# An antibody Fv against the strands of ATP synthase epsilon chain

A phenylalanine, set on a strand just after a pair of glycines, marked this site on the bacterial ATP synthase epsilon chain. Loops from both chains of the starting Fv met at this aromatic residue.

Target sequence: MNNKINFDFVSPEASIVSSEVDMVLIPGIDGDAGILPDHAPFMTTLRQGIVEVTFEQGNVKKYLVEGGFADITQDKMTILAETSLNLSDTDSKVLKSELDIINEKLASAEEDEKVLLDERKSLIENFI

Starting design: VH: QVQLQESGPGLVKPSETLSLTCTVSGFSVNSYFWHWVRQAPGKGLEWLGVILTEKYTAYNTPFTSRLTISVDTSKNQFSLKLSSVTAADTAVYYCARMDLLLAQHWGQGTLVTVSS VL: EIVLTQSPDFQSVTPKEKVTITCRASQSVYNELHWYQQKPDQSPKLLIKHASTLLSGIPSRFSGSGSGTDFTLTINSLEAEDAATYYCQQIVTILFTFGQGTKLEIK

Backbone model:
């Protein structure tokens, strides 16, 4: 029985996580999904939301993505994201400057973009 | 400026292996999703597969037994090998960077003809 | 596999007409649908991302709509330079697929 997931979380500029982990929660396009060891293979697009990674001893890290893909196979799980913001380890001053950028964009955003920007703002605010 | 350039033989004999290389300028080949797409003469676009960081590949289902995509970080290149080719594999082959959210970059394409 | 079926395969069009091209997916792709333009002897060019978002530098006569399984590309007042082949592409999984293409020619 596998007790761990062989997990890679990759963006264009960096490998964000490459280790064994206990659980990954993903913002799947069909809804949030918790991936445990021995989860059945599948592939999905990720919507904007939080990727939660549970490391050993219950250490949880939370990453905001604007979208991406998840690919789960028998042997490993991979998350592919073009952008990622580590909400758990980023200084609140940096998070506040992200909020300033969002507020500037909201001033001229169309309705669809405004919904996504409001959501991103709300998600970041939980970590300040 | 990101630039992609395909290279390789323009003529391949049936049953042999088609081998192409894409040379990447302006960015590290380890940083992005690198795709191969082909287009048979007079036909539509066909996605072949993708590679990211040597750690992840995915191939279009009909090609899983014949197609290999790989990266050579020392030359900043990624490559395609398609084994056991037939005339049906005659096409223009494009290498591309298809970012999930943002910009795309395509090579010019290179025609590969499969003929005796 | 997610199959994308475009309609029509070919259309002969007059400048300044409104042109509509459709793309139907075999299963929901949500809004994860892109539109490309390809002119003869050129690489494809992305026009619209995520069903309806027009890329910078693309003329405003192009628009996209739809979600789920039914999508439309519209050219509002066609220009001669718009004669090209147009493709839809789904990106709901990393196993991308393209529609078969719609060729527009000027009468």
């Amino acid at each position: 029985m596998n007790n761990k997931i062989n997990f890679d979380f990759v963006s264009p500029e960096a490998s964000i996580v490459s280790s064994e982990v206990d659980m990954v929660l993903i913002p799947g396009i069909d809804g949030d999904a918790g991936i445990l060891p021995d989860h059945a293979p599948f592939m999905t697009t990720l919507r904007q939301g939080i990727v939660e990674v549970t490391f050993e001893q219950g250490n949880v890290k939370k990453y905001l993505v604007e979208g991406g893909f998840a690919d789960i196979t028998q042997d490993k799980m991979t998350i592919l994201a073009e952008t990622s913001l580590n909400l758990s380890d980023t200084d609140s001053k940096v998070l506040k400057s992200e909020l300033d950028i969002i507020n500037e964009k909201l001033a001229s955003a169309e309705e669809d973009e405004k919904v996504l920007l409001d959501e991103r703002k709300s998600l970041i605010e939980n970590f300040i | 400026q990101v630039q992609l350039q395909e290279s390789g033989p323009g003529l391949v004999k049936p049953s042999e292996t088609l081998s192409l290389t894409c040379t990447v300028s302006g960015f590290s080949v380890n940083s992005y999703f690198w795709h191969w797409v082909r287009q048979a003469p007079g036909k539509g676009l066909e996605w072949l597969g993708v590679i990211l960081t040597e750690k992840y590949t995915a191939y279009n289902t009909p090609f899983t037994s014949r197609l290999t995509i790989s990266v050579d970080t020392s030359k900043n290149q990624f490559s395609l090998k398609l084994s056991s080719v037939t005339a049906a594999d005659t096409a223009v082959y494009y290498c591309a960077r298809m970012d999930l959210l943002l910009a795309q970059h395509w090579g010019q394409g290179t025609l590969v003809t499969v003929s005796s | 596999e997610i199959v994308l079926t475009q309609s029509p395969d070919f259309q002969s069009v007059t400048p300044k007409e409104k042109v509509t091209i459709t793309c139907r997916a075999s299963q929901s792709v949500y809004n994860e649908l892109h539109w490309y333009q390809q002119k003869p002897d050129q690489s494809p060019k992305l026009l619209i991302k995520h069903a309806s978002t027009l890329l910078s530098g693309i003329p405003s006569r192009f628009s996209g709509s739809g979600s789920g399984t039914d999508f439309t590309l519209t050219i509002n007042s066609l220009e001669a330079e718009d004669a090209a082949t147009y493709y839809c592409q789904q990106i709901v999984t990393i196993l991308f697929t393209f529609g078969q293409g719609t060729k527009l020619e000027i009468k």

All structures and outcomes here were computed predictions, and none came from an experiment. Binder residues carry VH or VL and are numbered sequentially along each chain. Residues without a chain label, like that phenylalanine, Phe69, belong to the target. Each round was compared with the incumbent, the best design up to that point.

## The rim at Ser15 and the centre at Phe69

Round 1 introduced VH K55D, and predicted binding was weaker. The CDR-H2 lysine had only grazed Ser15, and the variant could not be placed reliably. Reversing the charge may have been unfavourable near acidic residues such as Asp8. The starting design stayed.

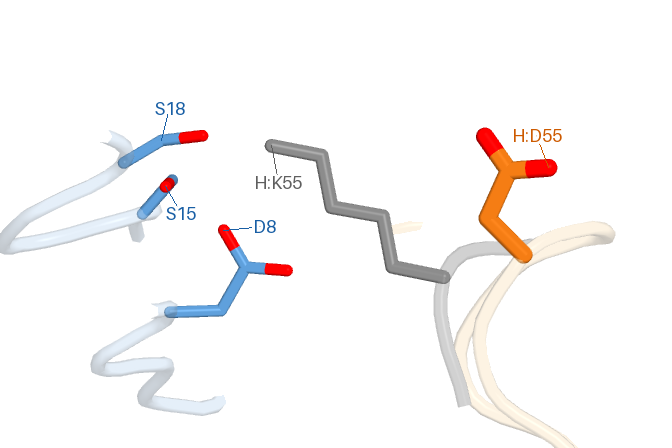
VH K55D is overlaid on the earlier pose near Asp8, Ser15 and Ser18, with the old side chain gray, the new one orange and target residues blue. In every panel, a dashed line is a polar contact in that particular model; the text follows the consensus of the predictions, so the two can differ.

In round 2, VL I91G ranked lower and was dropped. The CDR-L3 isoleucine had made slight contact with Thr45 and Phe69, and with glycine no dependable binding mode emerged. Removing a branched side chain may have loosened the loop, a cost that those light contacts would understate.

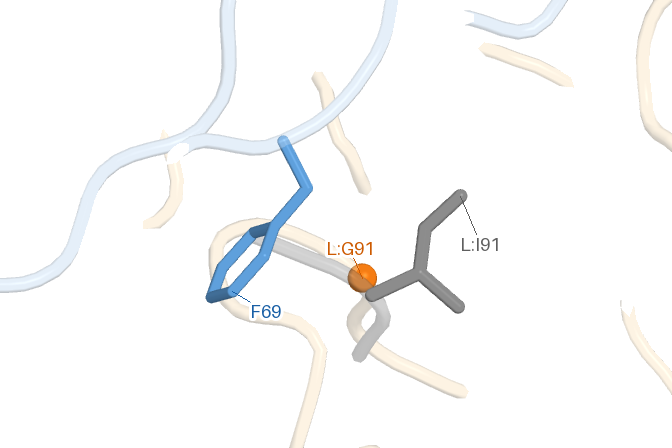
VL I91G is shown beside Phe69.

## Acidic side chains at Glu82 and Asp30

VH D99N, in round 3, was predicted to be beneficial and gave a new incumbent. The CDR-H3 aspartate had pressed against Glu82, putting like charges together, whereas asparagine only brushed it. Relief of repulsion by the similarly sized, neutral amide was a plausible reason, even though VH Leu100 lost a backbone hydrogen bond to Glu82.

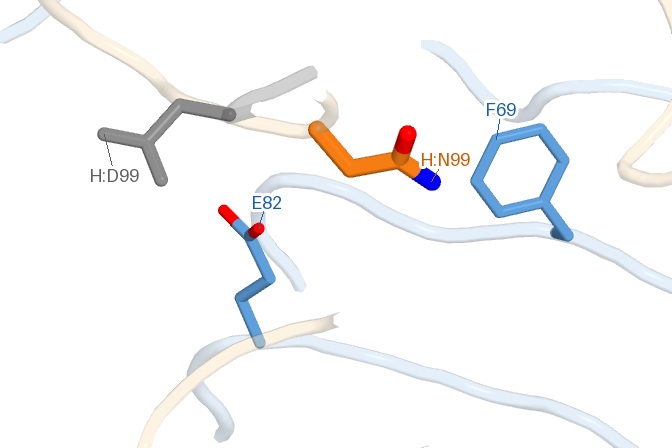
VH D99N appears with Phe69 and Glu82, the old binder superposed on the new pose.

Round 4 paired VH L52P with VL Y30S; predicted affinity was higher, and both were kept. In CDR-H2, leucine had rested on Val10 and Pro12, while proline lay against Leu80. In CDR-L1, tyrosine's packing against Ile29 and Asp30 gave way to a serine hydrogen bond with Asp30, a natural pairing of hydroxyl and carboxylate. VH Phe33 also gained contact with Pro12 and Ala81, and VH Thr53 with Val10. Neither change could be credited alone.

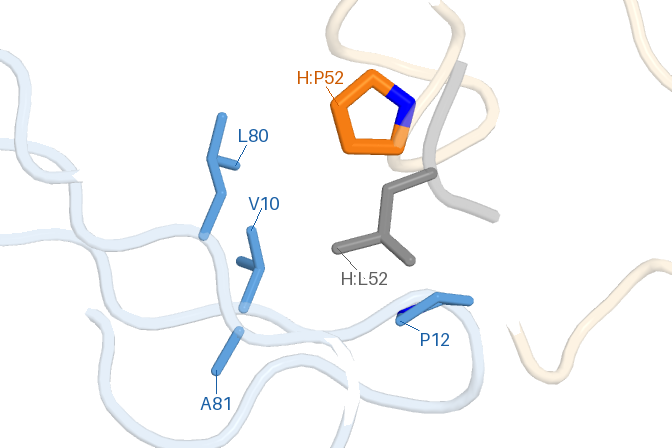
VH L52P is drawn among Val10, Pro12, Leu80 and Ala81.

## The nonpolar surface from Met43 to Leu80

With VL T93M in round 5, predicted binding was much weaker, and the incumbent stood. The CDR-L3 threonine had leaned on Met43, but the variant's position on the target was uncertain. A long, flexible methionine perhaps fitted poorly where a compact, branched residue had sat.

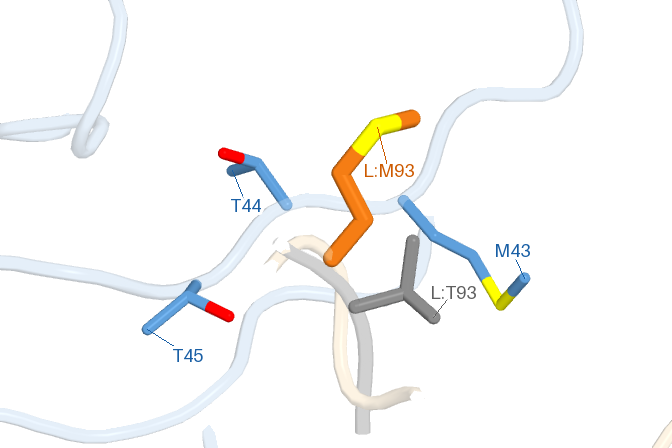
VL T93M is shown with Met43, Thr44 and Thr45.

Round 6 combined VH F33Y and VL T93A, which ranked far lower and were discarded. The CDR-H1 phenylalanine had nestled among Pro12, Phe69, Leu80, Ala81 and Glu82. An added hydroxyl might have crowded that space, and alanine might have given up the threonine's contact with Met43. With no trustworthy pose, both ideas remained guesses.

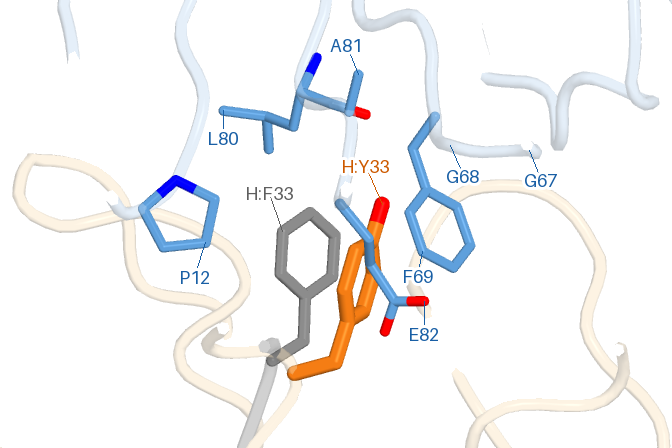
VH F33Y is overlaid on the earlier pose, with Pro12, Phe69, Leu80, Ala81 and Glu82 around it.

VH F33L, N99S and L100F came together in round 7 and were predicted to be very harmful. They replaced the ring lying against Phe69 and Leu80, an asparagine that by then hydrogen-bonded to Glu82, and a leucine covering Gly68 and Phe69. No convincing complex resulted, so the cost could not be apportioned. None was kept.

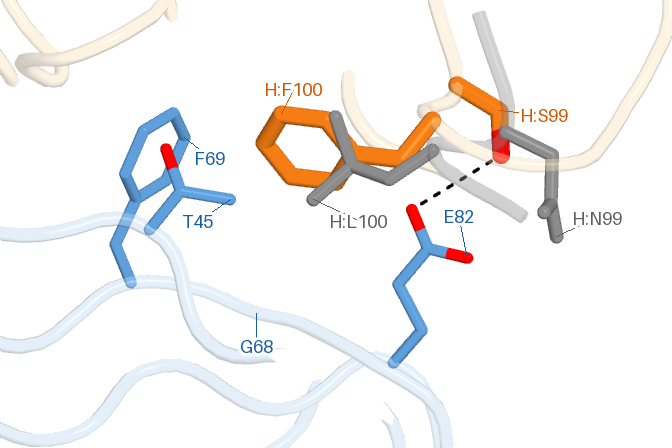
VH L100F and N99S appear beside Thr45, Gly68, Phe69 and Glu82.

## The flanks at Pro12 and Ile29

Round 8 tested VH N30S, which ranked higher and joined the incumbent. The CDR-H1 asparagine had skimmed Pro12 and Glu13, and serine skimmed only Pro12. Elsewhere VH Leu100 gained packing against Glu82, while VH Leu101 left Gln48. These shifts did not clearly explain the gain.

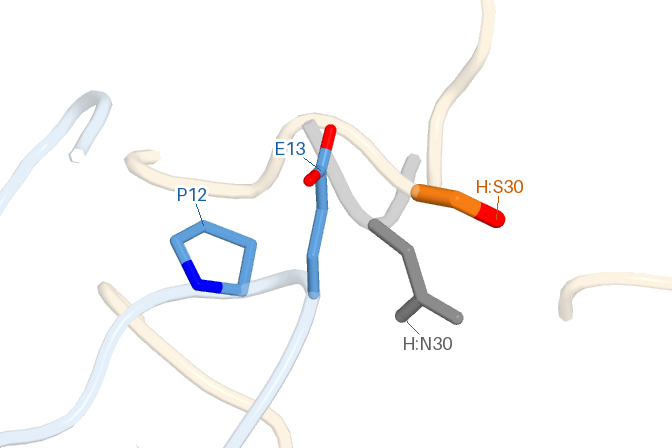
VH N30S is drawn with Pro12 and Glu13.

For VH T57S, VH N99D and VL E32M in round 9, predicted binding was stronger, and all three were carried forward. VH position 57 had no consistent target contact before or after. The restored VH Asp99 exchanged a hydrogen bond with Glu82 for the earlier like-charge pairing. In CDR-L1, methionine kept the glutamate's contact with Ile29 and added Thr45. VH Ser31 also gained a hydrogen bond to Glu13, and VH Leu100 reached Thr45. A nonpolar partner for Ile29 may have outweighed the returning repulsion, but no variant isolated it.

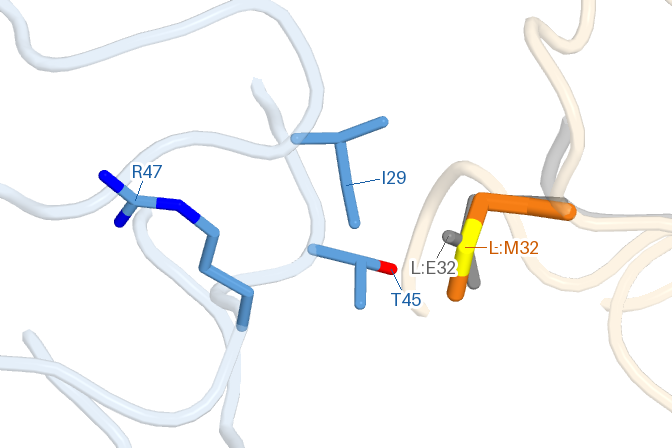
VL E32M is shown near Ile29, Thr45 and Arg47.

Round 10 brought VH T53S with VL T93F; predicted affinity was much lower, and both were set aside. The threonines had touched Val10 and Met43, respectively, and the variant had no reliable placement. Small, long and aromatic replacements for VL Thr93 had now all accompanied large losses. This suggested a need for threonine's particular shape or hydroxyl, though only methionine was tested alone.

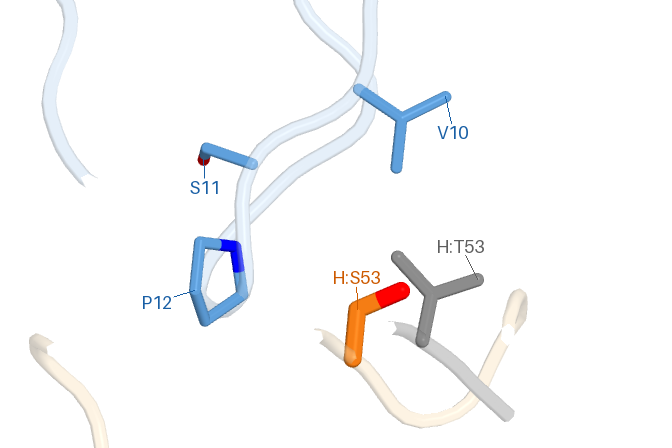
VH T53S appears alongside Val10, Ser11 and Pro12.

In round 11, VH F33Y plus VL I91S was predicted to be strongly deleterious, leaving the incumbent in place. Tyrosine kept Pro12 and hydrogen-bonded to the Ala81 backbone, but lost the phenylalanine's packing against Phe69, Leu80, Ala81 and Glu82. Serine preserved the isoleucine's backbone bond to Thr45. CDR-H3 lost contacts with Thr45, Glu66 and Gly67, while VH Lys55 gained a salt bridge to Asp8 and a hydrogen bond to Ser18. The new polar bonds apparently could not replace central packing, whichever change was responsible.

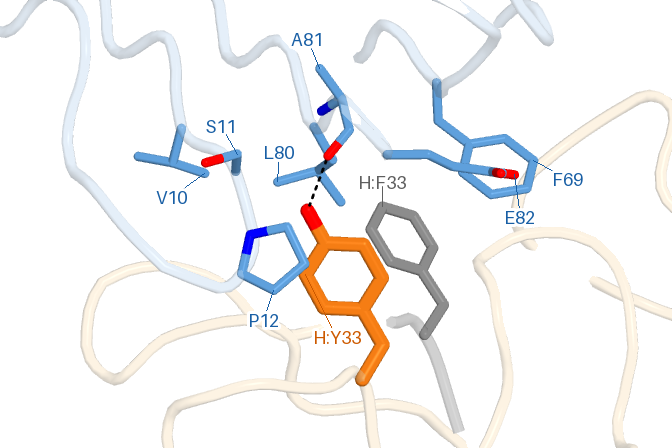
VH F33Y is drawn among target residues including Pro12, Phe69, Leu80 and Ala81.

VH S30Y ranked lower in round 12 and was not retained. Tyrosine, like serine in the incumbent, made only glancing contact with Pro12 and Glu13. Across the interface, VL Lys49 lost Asp112 and VL Ser56 lost Glu110. Serine had outranked both larger residues here, so bulk may have shifted the Fv, although the local contacts showed no cause.

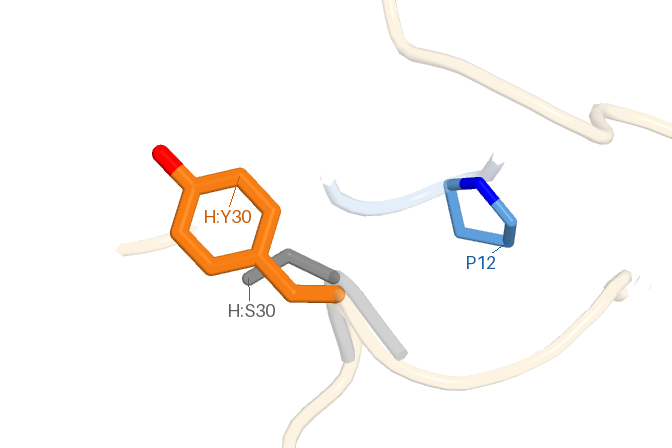
VH S30Y is shown next to Pro12.

## Backbone contacts around Ala81 and Thr45

Round 13 grouped VH F33W, D99P and L100I, which were predicted to be helpful and entered the incumbent. Tryptophan retained the phenylalanine's packing and added a hydrogen bond to the Ala81 backbone, as its indole NH allows. Proline removed the negative charge beside Glu82 and scarcely touched it. Isoleucine kept the leucine's contacts with Thr45, Gly67, Gly68, Phe69 and Glu82, including the backbone bond to Glu82. Some contacts went, among them the bond from VH Ser31 to Glu13. The added bond and the charge removal were both plausible contributors.

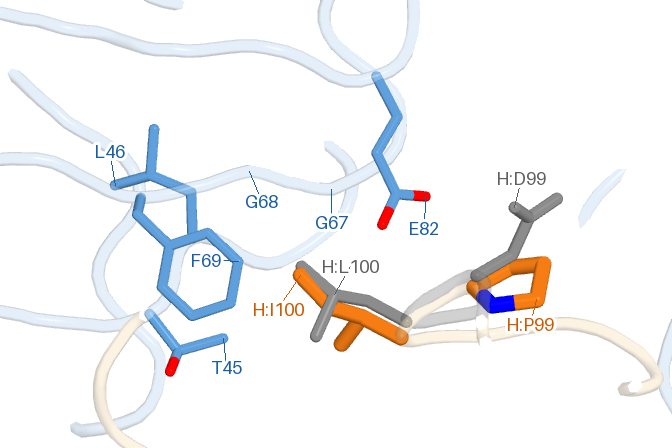
VH L100I and D99P appear with Thr45, Gly67, Gly68, Phe69 and Glu82.

After VH S31M, VH I100T and VL V92H in round 14, predicted binding was weaker, and the incumbent held. Methionine, like the serine before it, only brushed the target. Threonine added a hydrogen bond to Glu82 but gave up packing against Thr45, Gly67 and Gly68. Histidine kept a backbone bond to Thr45 but lost the valine's main-chain-to-main-chain pairing with it. Either loss could have mattered.

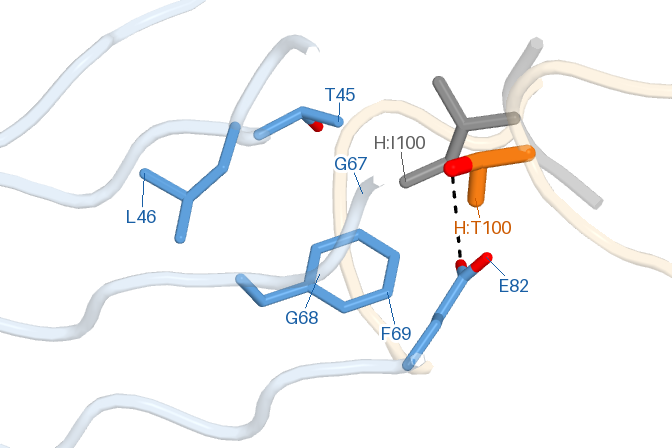
VH I100T is shown against Thr45, Gly67, Gly68, Phe69 and Glu82.

Round 15 joined VH T53N to VL V92L; predicted affinity was higher, and both were adopted. Asparagine kept Val10 while releasing Ser11 and Pro12. Leucine preserved the backbone bonds to Thr45 and, being longer than valine, reached the nonpolar Ile29. VH Lys55 formed a salt bridge with Asp8, and VH Tyr56 gained contact with Asp8 and a hydrogen bond to Lys76. The benefit could have arisen on either chain.

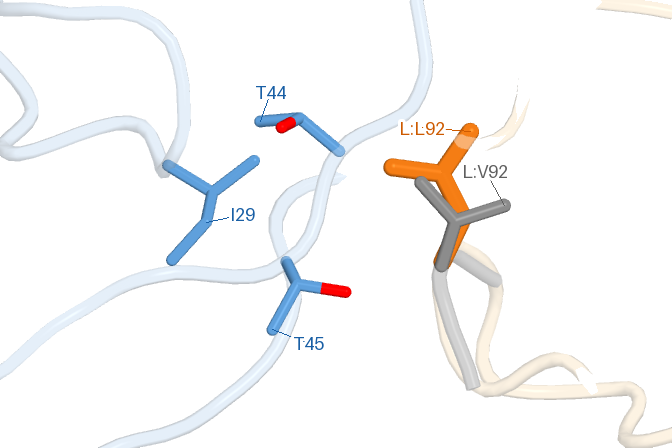
VL V92L is drawn with Ile29, Thr44 and Thr45.

## The whole interface

The round 15 design was the overall best, ranking far higher than the start with a confidently predicted interface. It carried VH N30S, F33W, L52P, T53N, T57S, D99P and L100I, with VL Y30S, E32M and V92L.

Final design: VH: QVQLQESGPGLVKPSETLSLTCTVSGFSVSSYWWHWVRQAPGKGLEWLGVIPNEKYSAYNTPFTSRLTISVDTSKNQFSLKLSSVTAADTAVYYCARMPILLAQHWGQGTLVTVSS VL: EIVLTQSPDFQSVTPKEKVTITCRASQSVSNMLHWYQQKPDQSPKLLIKHASTLLSGIPSRFSGSGSGTDFTLTINSLEAEDAATYYCQQILTILFTFGQGTKLEIK

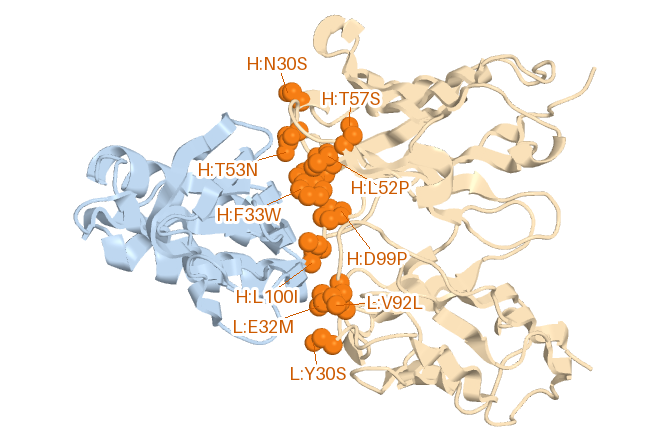
The final complex has the target in pale blue, the binder in pale orange and side chains that differ from the start as orange spheres.

The predictions favoured nonpolar cover over Phe69 and its neighbours: tryptophan at VH 33, a branched aliphatic residue at VH 100, and the unchanged VL Ile94 and VL Phe96. Along Ile29, Met43 and Thr45, they favoured VL Met32, VL Ile91, VL Leu92 and especially VL Thr93, with the backbone pairing to Thr45 intact. At the acidic margins, the preferred design had a neutral residue at VH 99 beside Glu82, lysine at VH 55 facing Asp8, and serine at VL 30 bonded to Asp30. Several of these preferences rested on grouped changes.

The predictions argued against acids at VH 55 or VH 99, bulk at VH 30, glycine at VL 91, replacing VL Thr93, and trading central packing for extra hydrogen bonds.